The binder, an antibody Fv, covered a stretch of helix and the neighbouring strands and loop of a PadR family transcriptional regulator from the Terrabacteria group. This surface combined exposed aromatic rings, charged side chains and accessible strand backbone.

Target sequence: MPLPPSSAMTELRRGVVEYCVLALLEVEDRYGFDLVRTMSAMGGLVTSQGTVYPLLNRLKESRLVSTSWRPGTGDRARKYYQLTAEGSLALARFRSEWRTFREMVELVLFPAGELR

Starting Fv: VH: EVQLQESGPSLVKPSQTLSLTCSVTGDSITSNDWSWIRKFPGNKLEYMGYIDNKGSALYHPSLKSRISITRDTSKNQHYLQLSSVTTEDTATYYCANYYLEYWGEGTLVTVSA VL: DIVLTQSPATLSVTPGDSVSLSCRASQSIYNDLHWYQQKSHESPRLLIKYASRLESGIPSRFSGSGSGTDFTLSINSVETEDFGMYFCQQDMGWPLTFGGGTKLEIK

Predicted structure:
Amino acid sequence: MPLPPSSAMTELRRGVVEYCVLALLEVEDRYGFDLVRTMSAMGGLVTSQGTVYPLLNRLKESRLVSTSWRPGTGDRARKYYQLTAEGSLALARFRSEWRTFREMVELVLFPAGELR
Amino acid sequence: EVQLQESGPSLVKPSQTLSLTCSVTGDSITSNDWSWIRKFPGNKLEYMGYIDNKGSALYHPSLKSRISITRDTSKNQHYLQLSSVTTEDTATYYCANYYLEYWGEGTLVTVSA
Amino acid sequence: DIVLTQSPATLSVTPGDSVSLSCRASQSIYNDLHWYQQKSHESPRLLIKYASRLESGIPSRFSGSGSGTDFTLSINSVETEDFGMYFCQQDMGWPLTFGGGTKLEIK
């Protein structure tokens, strides 16, 4: 039986997943089901749709995303999520901080010549 | 400072079409999505629908057969049309931005024979 | 449609009292609940977005709480300018809907 993900990896995912959502929304506005599906398909970045909707609500409350209703196929409206100006700034800051952090950690974890 | 002002007739006869204009100053109407809301006698609020920044509209299902929201970007205005009105359409009509953060002053429209 | 039920319909208080206004949703709306004030002859005024985010220019005596189905608007030490109608509004489901309102009036 494979072991569950480590506590450290779980905490790392928890800290970065919000910014992955912002990055997806930087590419295009997305409706909620599409976000859940896309995040779930990204190789264990999220574990369930029950994780994605609370995250989306935190992002809305923090003004990093906004929502709008748009016509869907047939008669059903769809709730789209959009990146805000504040969200775009937060994402840019996170990218810079992540790059620095990742490089520093990899330097320690993988001595020169071992990275693949 | 975005400002919104509703205008149009205050009295409409039953079976006619109610037509209102929202004039927007301080922002381009193509930079936002814009809503119409009405308040009935008795303090009941109803969200009627909105028009997005590309000119597509979405309507309350109960109004879908009688409502039209359109815009004229050269005049920086958006419009509400509600056809086949009855006395039950008597209300104060408001325009607002999509997020309902800033509202016009409202205009009372009475539907009466 | 998501129904928002506000209670009480009328709340009579003396200036200086602290009060709570209730809004209950017919299904979970997470934190997609917003509060508005409307005084006589005025347009609605946004007070709180997303259940608890106080809007710029709104006095700190106003606060919001709740998630899911039960929401509360609290006013700490009501002032004479606070009397009027209060509405909740949801953006979780289409169409957008408002509560029936609570009238806050002087005792």
């Amino acid at each position: 039986m494979p072991l569950p993900p480590s506590s450290a990896m779980t905490e790392l995912r928890r800290g970065v997943v919000e910014y992955c959502v912002l990055a997806l929304l930087e590419v295009e506005d997305r409706y909620g089901f599409d976000l859940v599906r896309t995040m779930s398909a990204m190789g264990g970045l999220v574990t369930s749709q029950g994780t994605v909707y609370p995250l989306l609500n935190r992002l809305k409350e923090s003004r990093l995303v906004s929502t709008s209703w748009r016509p869907g196929t047939g008669d059903r409206a769809r709730k789209y999520y959009q990146l805000t100006a504040e969200g775009s700034l937060a994402l840019a800051r996170f990218r810079s901080e992540w790059r620095t952090f990742r490089e520093m950690v990899e330097l320690v974890l993988f001595p020169a010549g071992e990275l693949r | 400072e975005v400002q919104l002002q509703e205008s149009g007739p205050s009295l409409v006869k039953p079976s006619q079409t109610l037509s209102l204009t929202c004039s927007v100053t301080g922002d381009s109407i193509t930079s936002n999505d814009w809503s119409w809301i009405r308040k009935f006698p008795g303090n009941k609020l109803e969200y009627m629908g909105y028009i997005d920044n590309k000119g597509s509209a979405l309507y309350h299902p109960s109004l879908k057969s009688r409502i039209s929201i359109t815009r004229d970007t050269s005049k920086n205005q958006h419009y509400l049309q509600l056809s086949s009105v009855t006395t039950e359409d008597t209300a104060t009509y408001y325009c607002a931005n999509y997020y309902l953060e800033y509202w016009g002053e409202g205009t009372l429209v009475t539907v009466s024979a | 449609d998501i129904v928002l039920t506000q209670s009480p319909a009328t709340l009579s208080v003396t200036p200086g009292d602290s009060v709570s206004l209730s809004c209950r949703a017919s299904q979970s709306i997470y934190n997609d609940l917003h509060w508005y004030q409307q005084k006589s002859h005025e347009s609605p005024r946004l007070l709180i977005k997303y259940a608890s985010r106080l809007e710029s220019g709104i006095p700190s005596r106003f606060s919001g709480s709740g998630s899911g189905t039960d929401f509360t608007l609290s006013i700490n030490s009501v002032e004479t300018e606070d009397f009027g109608m209060y509405f909740c509004q949801q953006d979780m489901g289409w169409p957008l809907t408002f509560g029936g309102g609570t009238k806050l009036e002087i005792k």

All structures and all gains or losses in binding were computed, and none was checked by experiment. H: and L: mark the binder's heavy and light chains, each numbered sequentially, while target residues carry no prefix. Each variant was built on the best design so far, the incumbent, and compared with it.

The first edit was L:D32→E in CDR-L1, where the aspartate formed salt bridges with K60 and K79. It was predicted to boost binding, and the variant became the incumbent. The longer glutamate paired only with K79. Elsewhere, H:Y98 gained hydrogen bonds to T67 and W69 and L:Y50 packed against N57, while H:K64 lost its salt bridge to D75. The benefit may have come from this resettling of the interface.

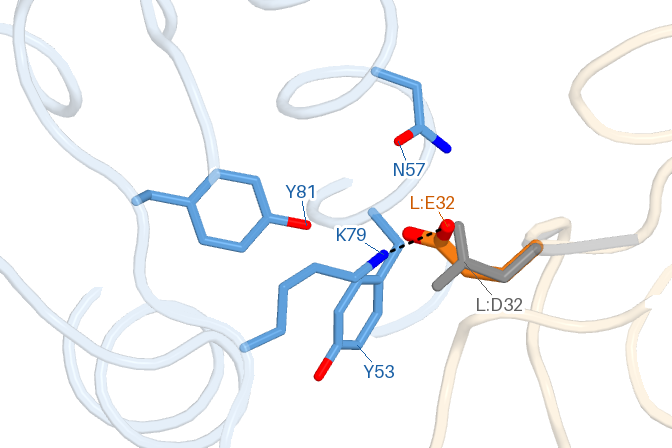
L:D32→E near N57 and K79, with the old side chain gray, the new one orange and target residues blue. Only one of the repeated predictions is pictured each time, with dashes for its possible hydrogen bonds; a bond that most other predictions lack is treated as absent in the text.

In CDR-L3, L:M92→F replaced a methionine that rested against Y53. Predicted binding was essentially unchanged, and the edit was set aside. Phenylalanine lay against the same tyrosine, suggesting that either hydrophobic side chain could cover it.

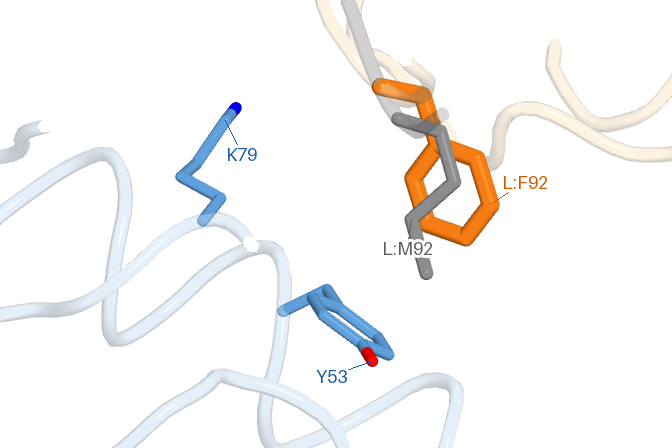
L:M92→F with Y53 and K79.

The next variant combined H:Y50→G, L:Y30→F and L:L96→V. H:Y50, in CDR-H2, packed on W69 and hydrogen-bonded to its backbone, and L:L96, in CDR-L3, also touched W69. L:Y30, in CDR-L1, hydrogen-bonded to Q49 and lay over Q49, G50 and Y53. Together the edits were predicted to diminish binding greatly, and no reliable complex emerged. Thinner packing around W69 and the lost hydroxyls were plausible causes that could not be separated.

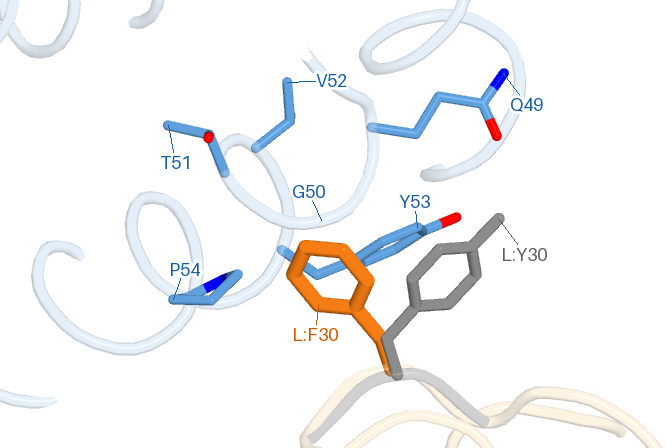
L:Y30→F with the target stretch from Q49 to P54.

L:Y30→D changed only the tyrosine covering Q49, G50 and Y53. Predicted binding diminished sharply, and the Fv could not be placed with confidence. A short, charged side chain was probably a poor substitute for a broad ring on this uncharged patch.

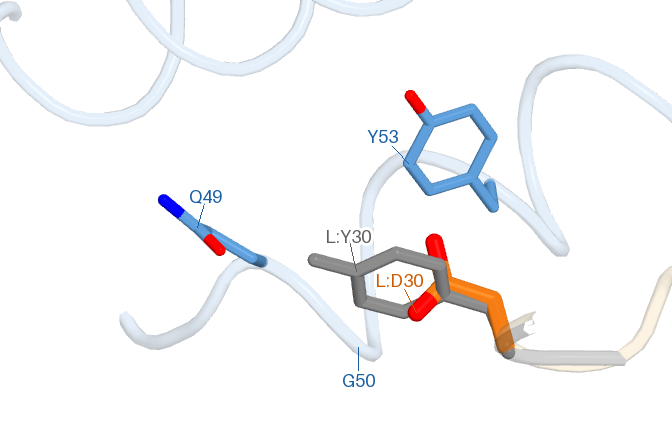
L:Y30→D with Q49, G50 and Y53.

H:Y50→R, H:Y98→W and H:Y99→H altered the heavy chain together. H:Y50 and the CDR-H3 residue H:Y98 both packed on and hydrogen-bonded to W69, H:Y98 also bonded to T67, and H:Y99 leaned on K60. The set was predicted to diminish binding severely, leaving the binding mode uncertain. The new side chains may not have reproduced the tyrosines' fit along the strand, although no single edit could be blamed.

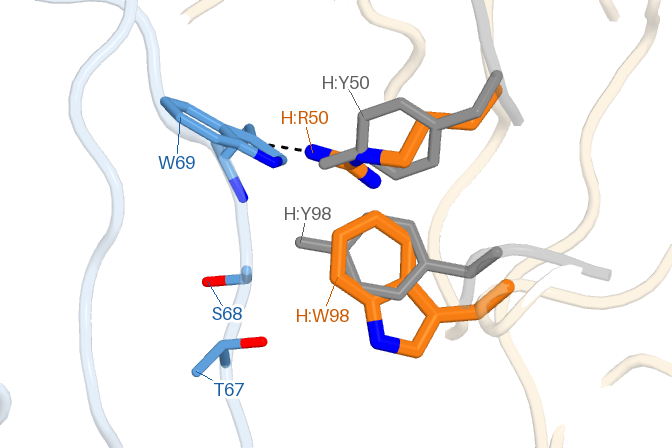
H:Y98→W and H:Y50→R with T67, S68 and W69.

Another variant joined H:Y99→R, L:Y30→N and L:M92→W, replacing the residues that touched K60, the Q49–Y53 patch and Y53, respectively. Binding was predicted to stay about level, so the incumbent remained. The Fv shifted, with H:R99 hydrogen-bonding to Q82 and the T67 backbone, L:W92 making a backbone hydrogen bond with K79, and L:N30 only grazing N57. H:Y98 lost its hold on T67 and W69, while H:L58 reached R70 and A77. New contacts apparently offset those lost, so L:Y30 was replaceable in this rearranged interface.

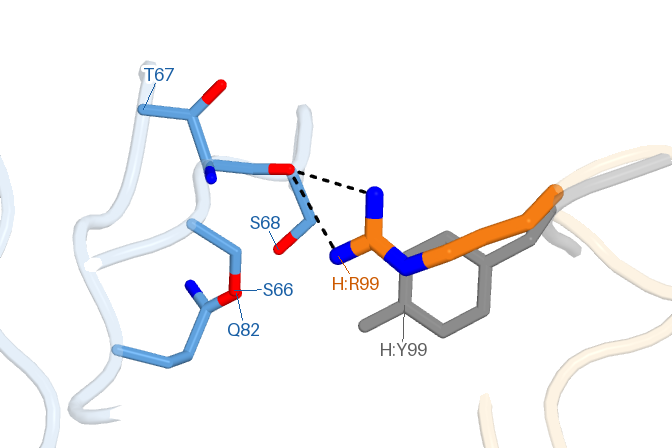
H:Y99→R with S66, T67, S68 and Q82.

L:Y30→L, L:N31→Y and L:Y50→Q all faced the target helix. Beside L:Y30 on its Q49–Y53 patch, L:N31 touched P54 and hydrogen-bonded to N57. L:Y50, in CDR-L2, spanned N57, K60 and E61 and hydrogen-bonded to K60. The combination was predicted to diminish binding greatly and gave no dependable structure. Removing two rings and adding one at a small polar site probably spoiled the match to the helix.

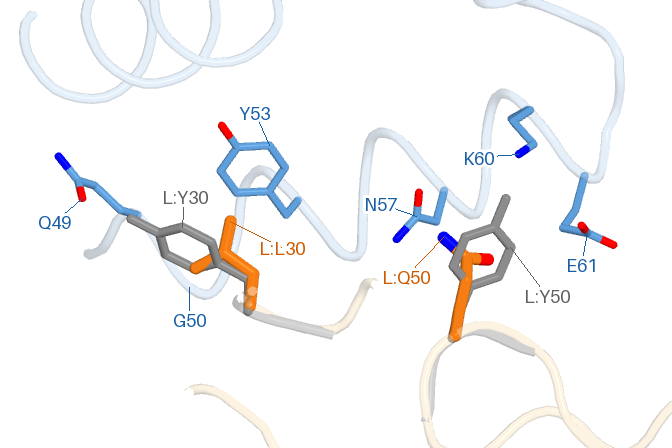
L:Y50→Q and L:Y30→L with Q49, G50, Y53, N57, K60 and E61.

H:Y99→F, L:N31→V and L:W94→R came next. H:Y99 contacted K60, L:N31 met P54 and N57, and L:W94, in CDR-L3, packed against W69 and A77. Here the predicted effect was to diminish binding steeply, with no trustworthy placement of the Fv. Valine could not supply asparagine's side-chain hydrogen bond, and arginine brought charge to a nonpolar contact; either might have contributed.

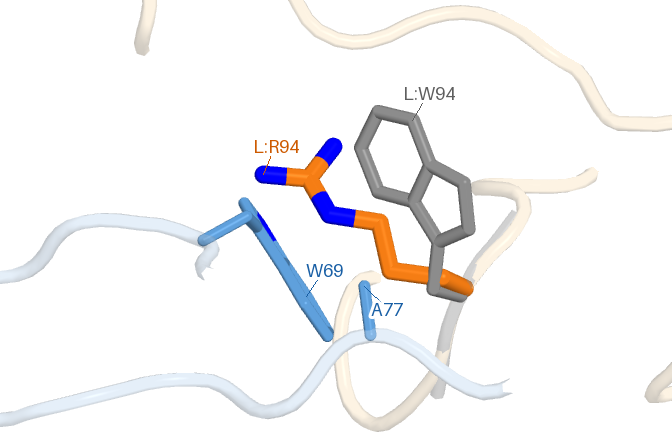
L:W94→R with W69 and A77.

L:Y30→G removed the side chain that lay across Q49, G50 and Y53. This alone was predicted to diminish binding greatly, and the complex was poorly defined. Together with the aspartate result, it suggested that the ring mattered unless other edits compensated for its loss.

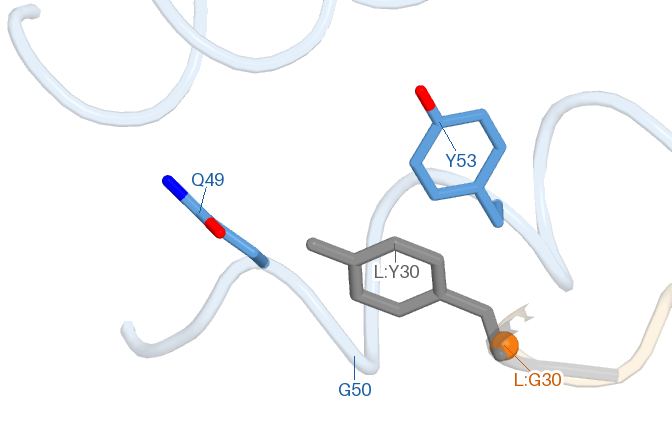
L:Y30→G with Q49, G50 and Y53.

L:M92→P revisited the methionine against Y53. Predicted binding diminished drastically, and no convincing arrangement was found. Since phenylalanine had been tolerated, as had tryptophan alongside other edits, proline's short reach or its constraint on the CDR-L3 backbone was the likely problem.

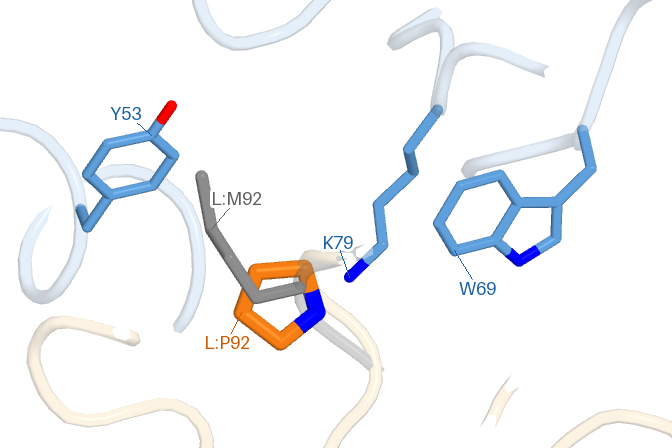
L:M92→P with Y53, W69 and K79.

L:L96→F enlarged a leucine that touched W69. The edit was predicted to diminish binding. Phenylalanine still met W69 and L:D91 gained a salt bridge to K60, but H:Y98 lost its packing on W69 and its hydrogen bonds to T67 and W69. L:R53 also came near the like-charged R63. The larger ring may have displaced the tryptophan's other partners.

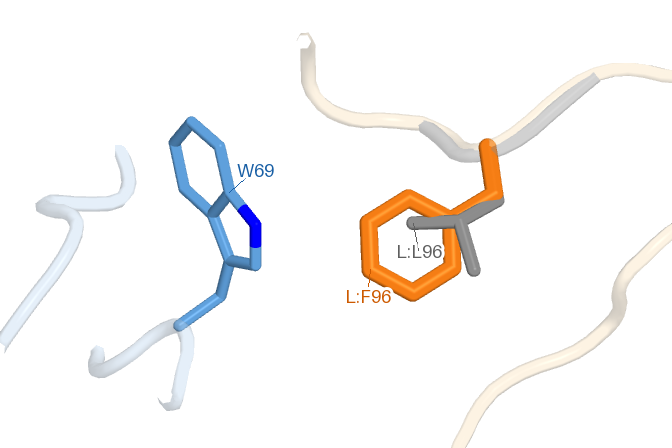
L:L96→F with W69.

L:N31→D, L:R53→K and L:D91→Y were made together. L:N31 contacted P54 and N57, and L:R53, in CDR-L2, sat near the like-charged R58. L:D91, in CDR-L3, held K79 through a salt bridge and a backbone hydrogen bond. The variant was predicted to diminish binding greatly and yielded no credible complex. Trading the acid beside K79 for a bulky ring was the most drastic change chemically, but it was not tested alone.

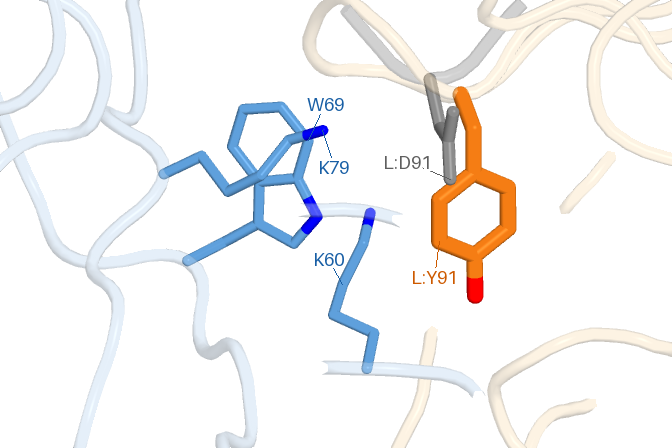
L:D91→Y with K60, W69 and K79.

In CDR-H2, H:L58→Y replaced another leucine packed against W69. A large loss of binding was predicted, and the Fv's position became uncertain. As at L:96, an aromatic ring may have been too bulky for the space beside the tryptophan.

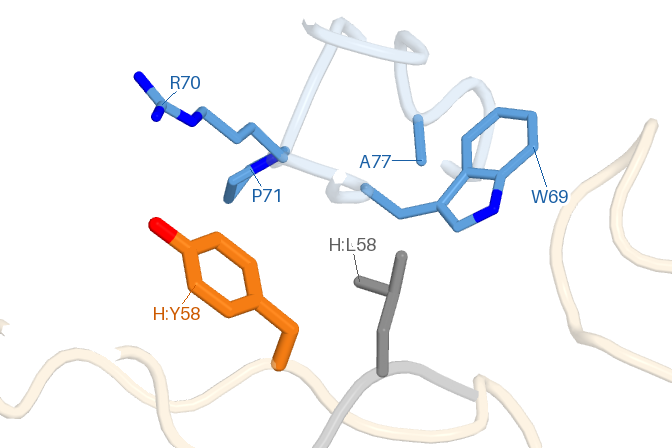
H:L58→Y with W69, R70, P71 and A77.

L:N31→D and L:R53→K were then combined with L:M92→F, changing the residues at P54 and N57, near R58, and against Y53, respectively. This set was predicted to boost binding and became the incumbent. L:D31 kept the asparagine's contacts, L:F92 stayed on Y53, and H:K64 regained its salt bridge with D75. L:K53 brushed E61, and the like-charge approach to R58 disappeared. Better charge matching was a plausible explanation, since L:M92→F alone had been neutral, but no one edit could be credited. The result also strengthened the suspicion that L:D91→Y had caused the earlier loss.

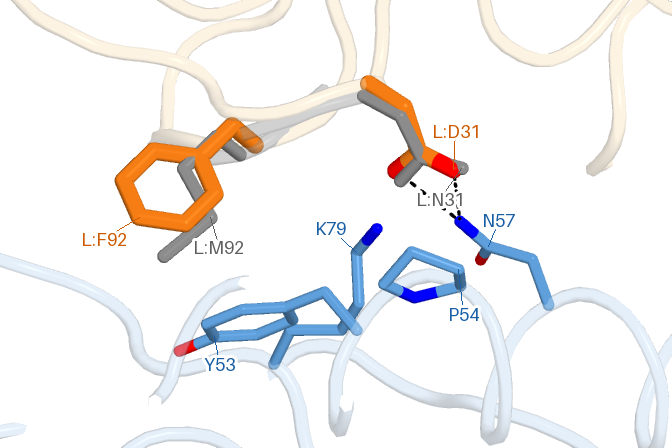
L:N31→D and L:M92→F with Y53, P54, N57 and K79.

H:Y50→F, L:D91→E and L:G93→H altered the tyrosine bonded to the W69 backbone, the aspartate paired with K79, and a CDR-L3 glycine that grazed W69. They were predicted to diminish binding greatly. In a shifted complex, H:F50 packed on W69, R70 and P71 without the hydrogen bond. L:E91 left K79 for a backbone hydrogen bond with W69, which L:H93 scarcely touched. H:L58 slid off W69, and H:Y98 lost T67. Even the conservative replacements may have disturbed polar contacts that kept the Fv in register.

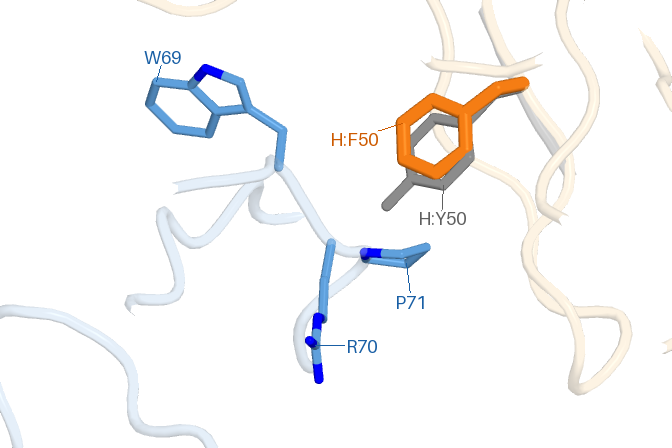
H:Y50→F with W69, R70 and P71.

L:E32→N replaced the glutamate that formed a salt bridge with K79. It was predicted to boost binding, and the edit was kept. Asparagine hydrogen-bonded to N57 instead, and H:L58 gained packing on P71. With L:D91 still pairing with K79 and L:D31 now adjacent, an acid here may have been redundant. Since both lengthening and then neutralizing this side chain had helped, size alone did not explain its preferences.

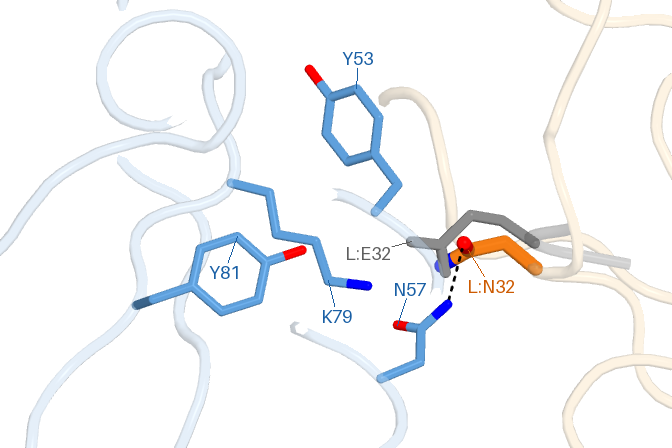
L:E32→N with Y53, N57, K79 and Y81.

This variant was the best overall, differing from the start by L:N31→D, L:D32→N, L:R53→K and L:M92→F. It had a confidently modelled interface and was predicted to bind far better than the starting Fv.

Final Fv: VH: EVQLQESGPSLVKPSQTLSLTCSVTGDSITSNDWSWIRKFPGNKLEYMGYIDNKGSALYHPSLKSRISITRDTSKNQHYLQLSSVTTEDTATYYCANYYLEYWGEGTLVTVSA VL: DIVLTQSPATLSVTPGDSVSLSCRASQSIYDNLHWYQQKSHESPRLLIKYASKLESGIPSRFSGSGSGTDFTLSINSVETEDFGMYFCQQDFGWPLTFGGGTKLEIK

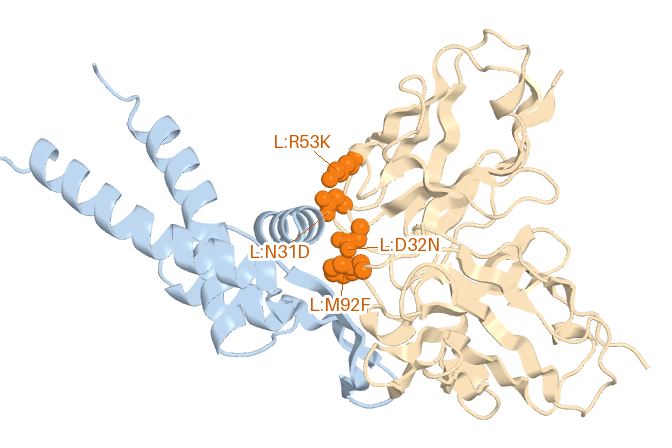
The whole final complex, with the target pale blue, the binder pale orange and side chains that differ from the start as orange spheres.

Along the target's strand, the predictions favored a close fit around W69. Tyrosines at H:50 and H:98 supplied both packing and hydrogen bonds, with H:Y98 and H:Y99 also engaging T67. L:W94 and the leucines at H:58 and L:96 completed the enclosure, and enlarging either leucine to an aromatic residue was disfavored.

Along the helix, they favored tyrosine at L:30 over G50 and Y53, a sizeable hydrophobic residue at L:92, and small polar residues at L:31 and L:32 bonding to N57, with L:Y50 spanning N57, K60 and E61. The preferred design matched charges by placing L:D91 at K79, L:K49 and L:K53 at E61, and H:K64 at D75. The changes to avoid were glycine or aspartate at L:30, proline at L:92 and extra bulk beside W69, and, less certainly because they were tested only in combination, replacement of H:Y50 or L:D91.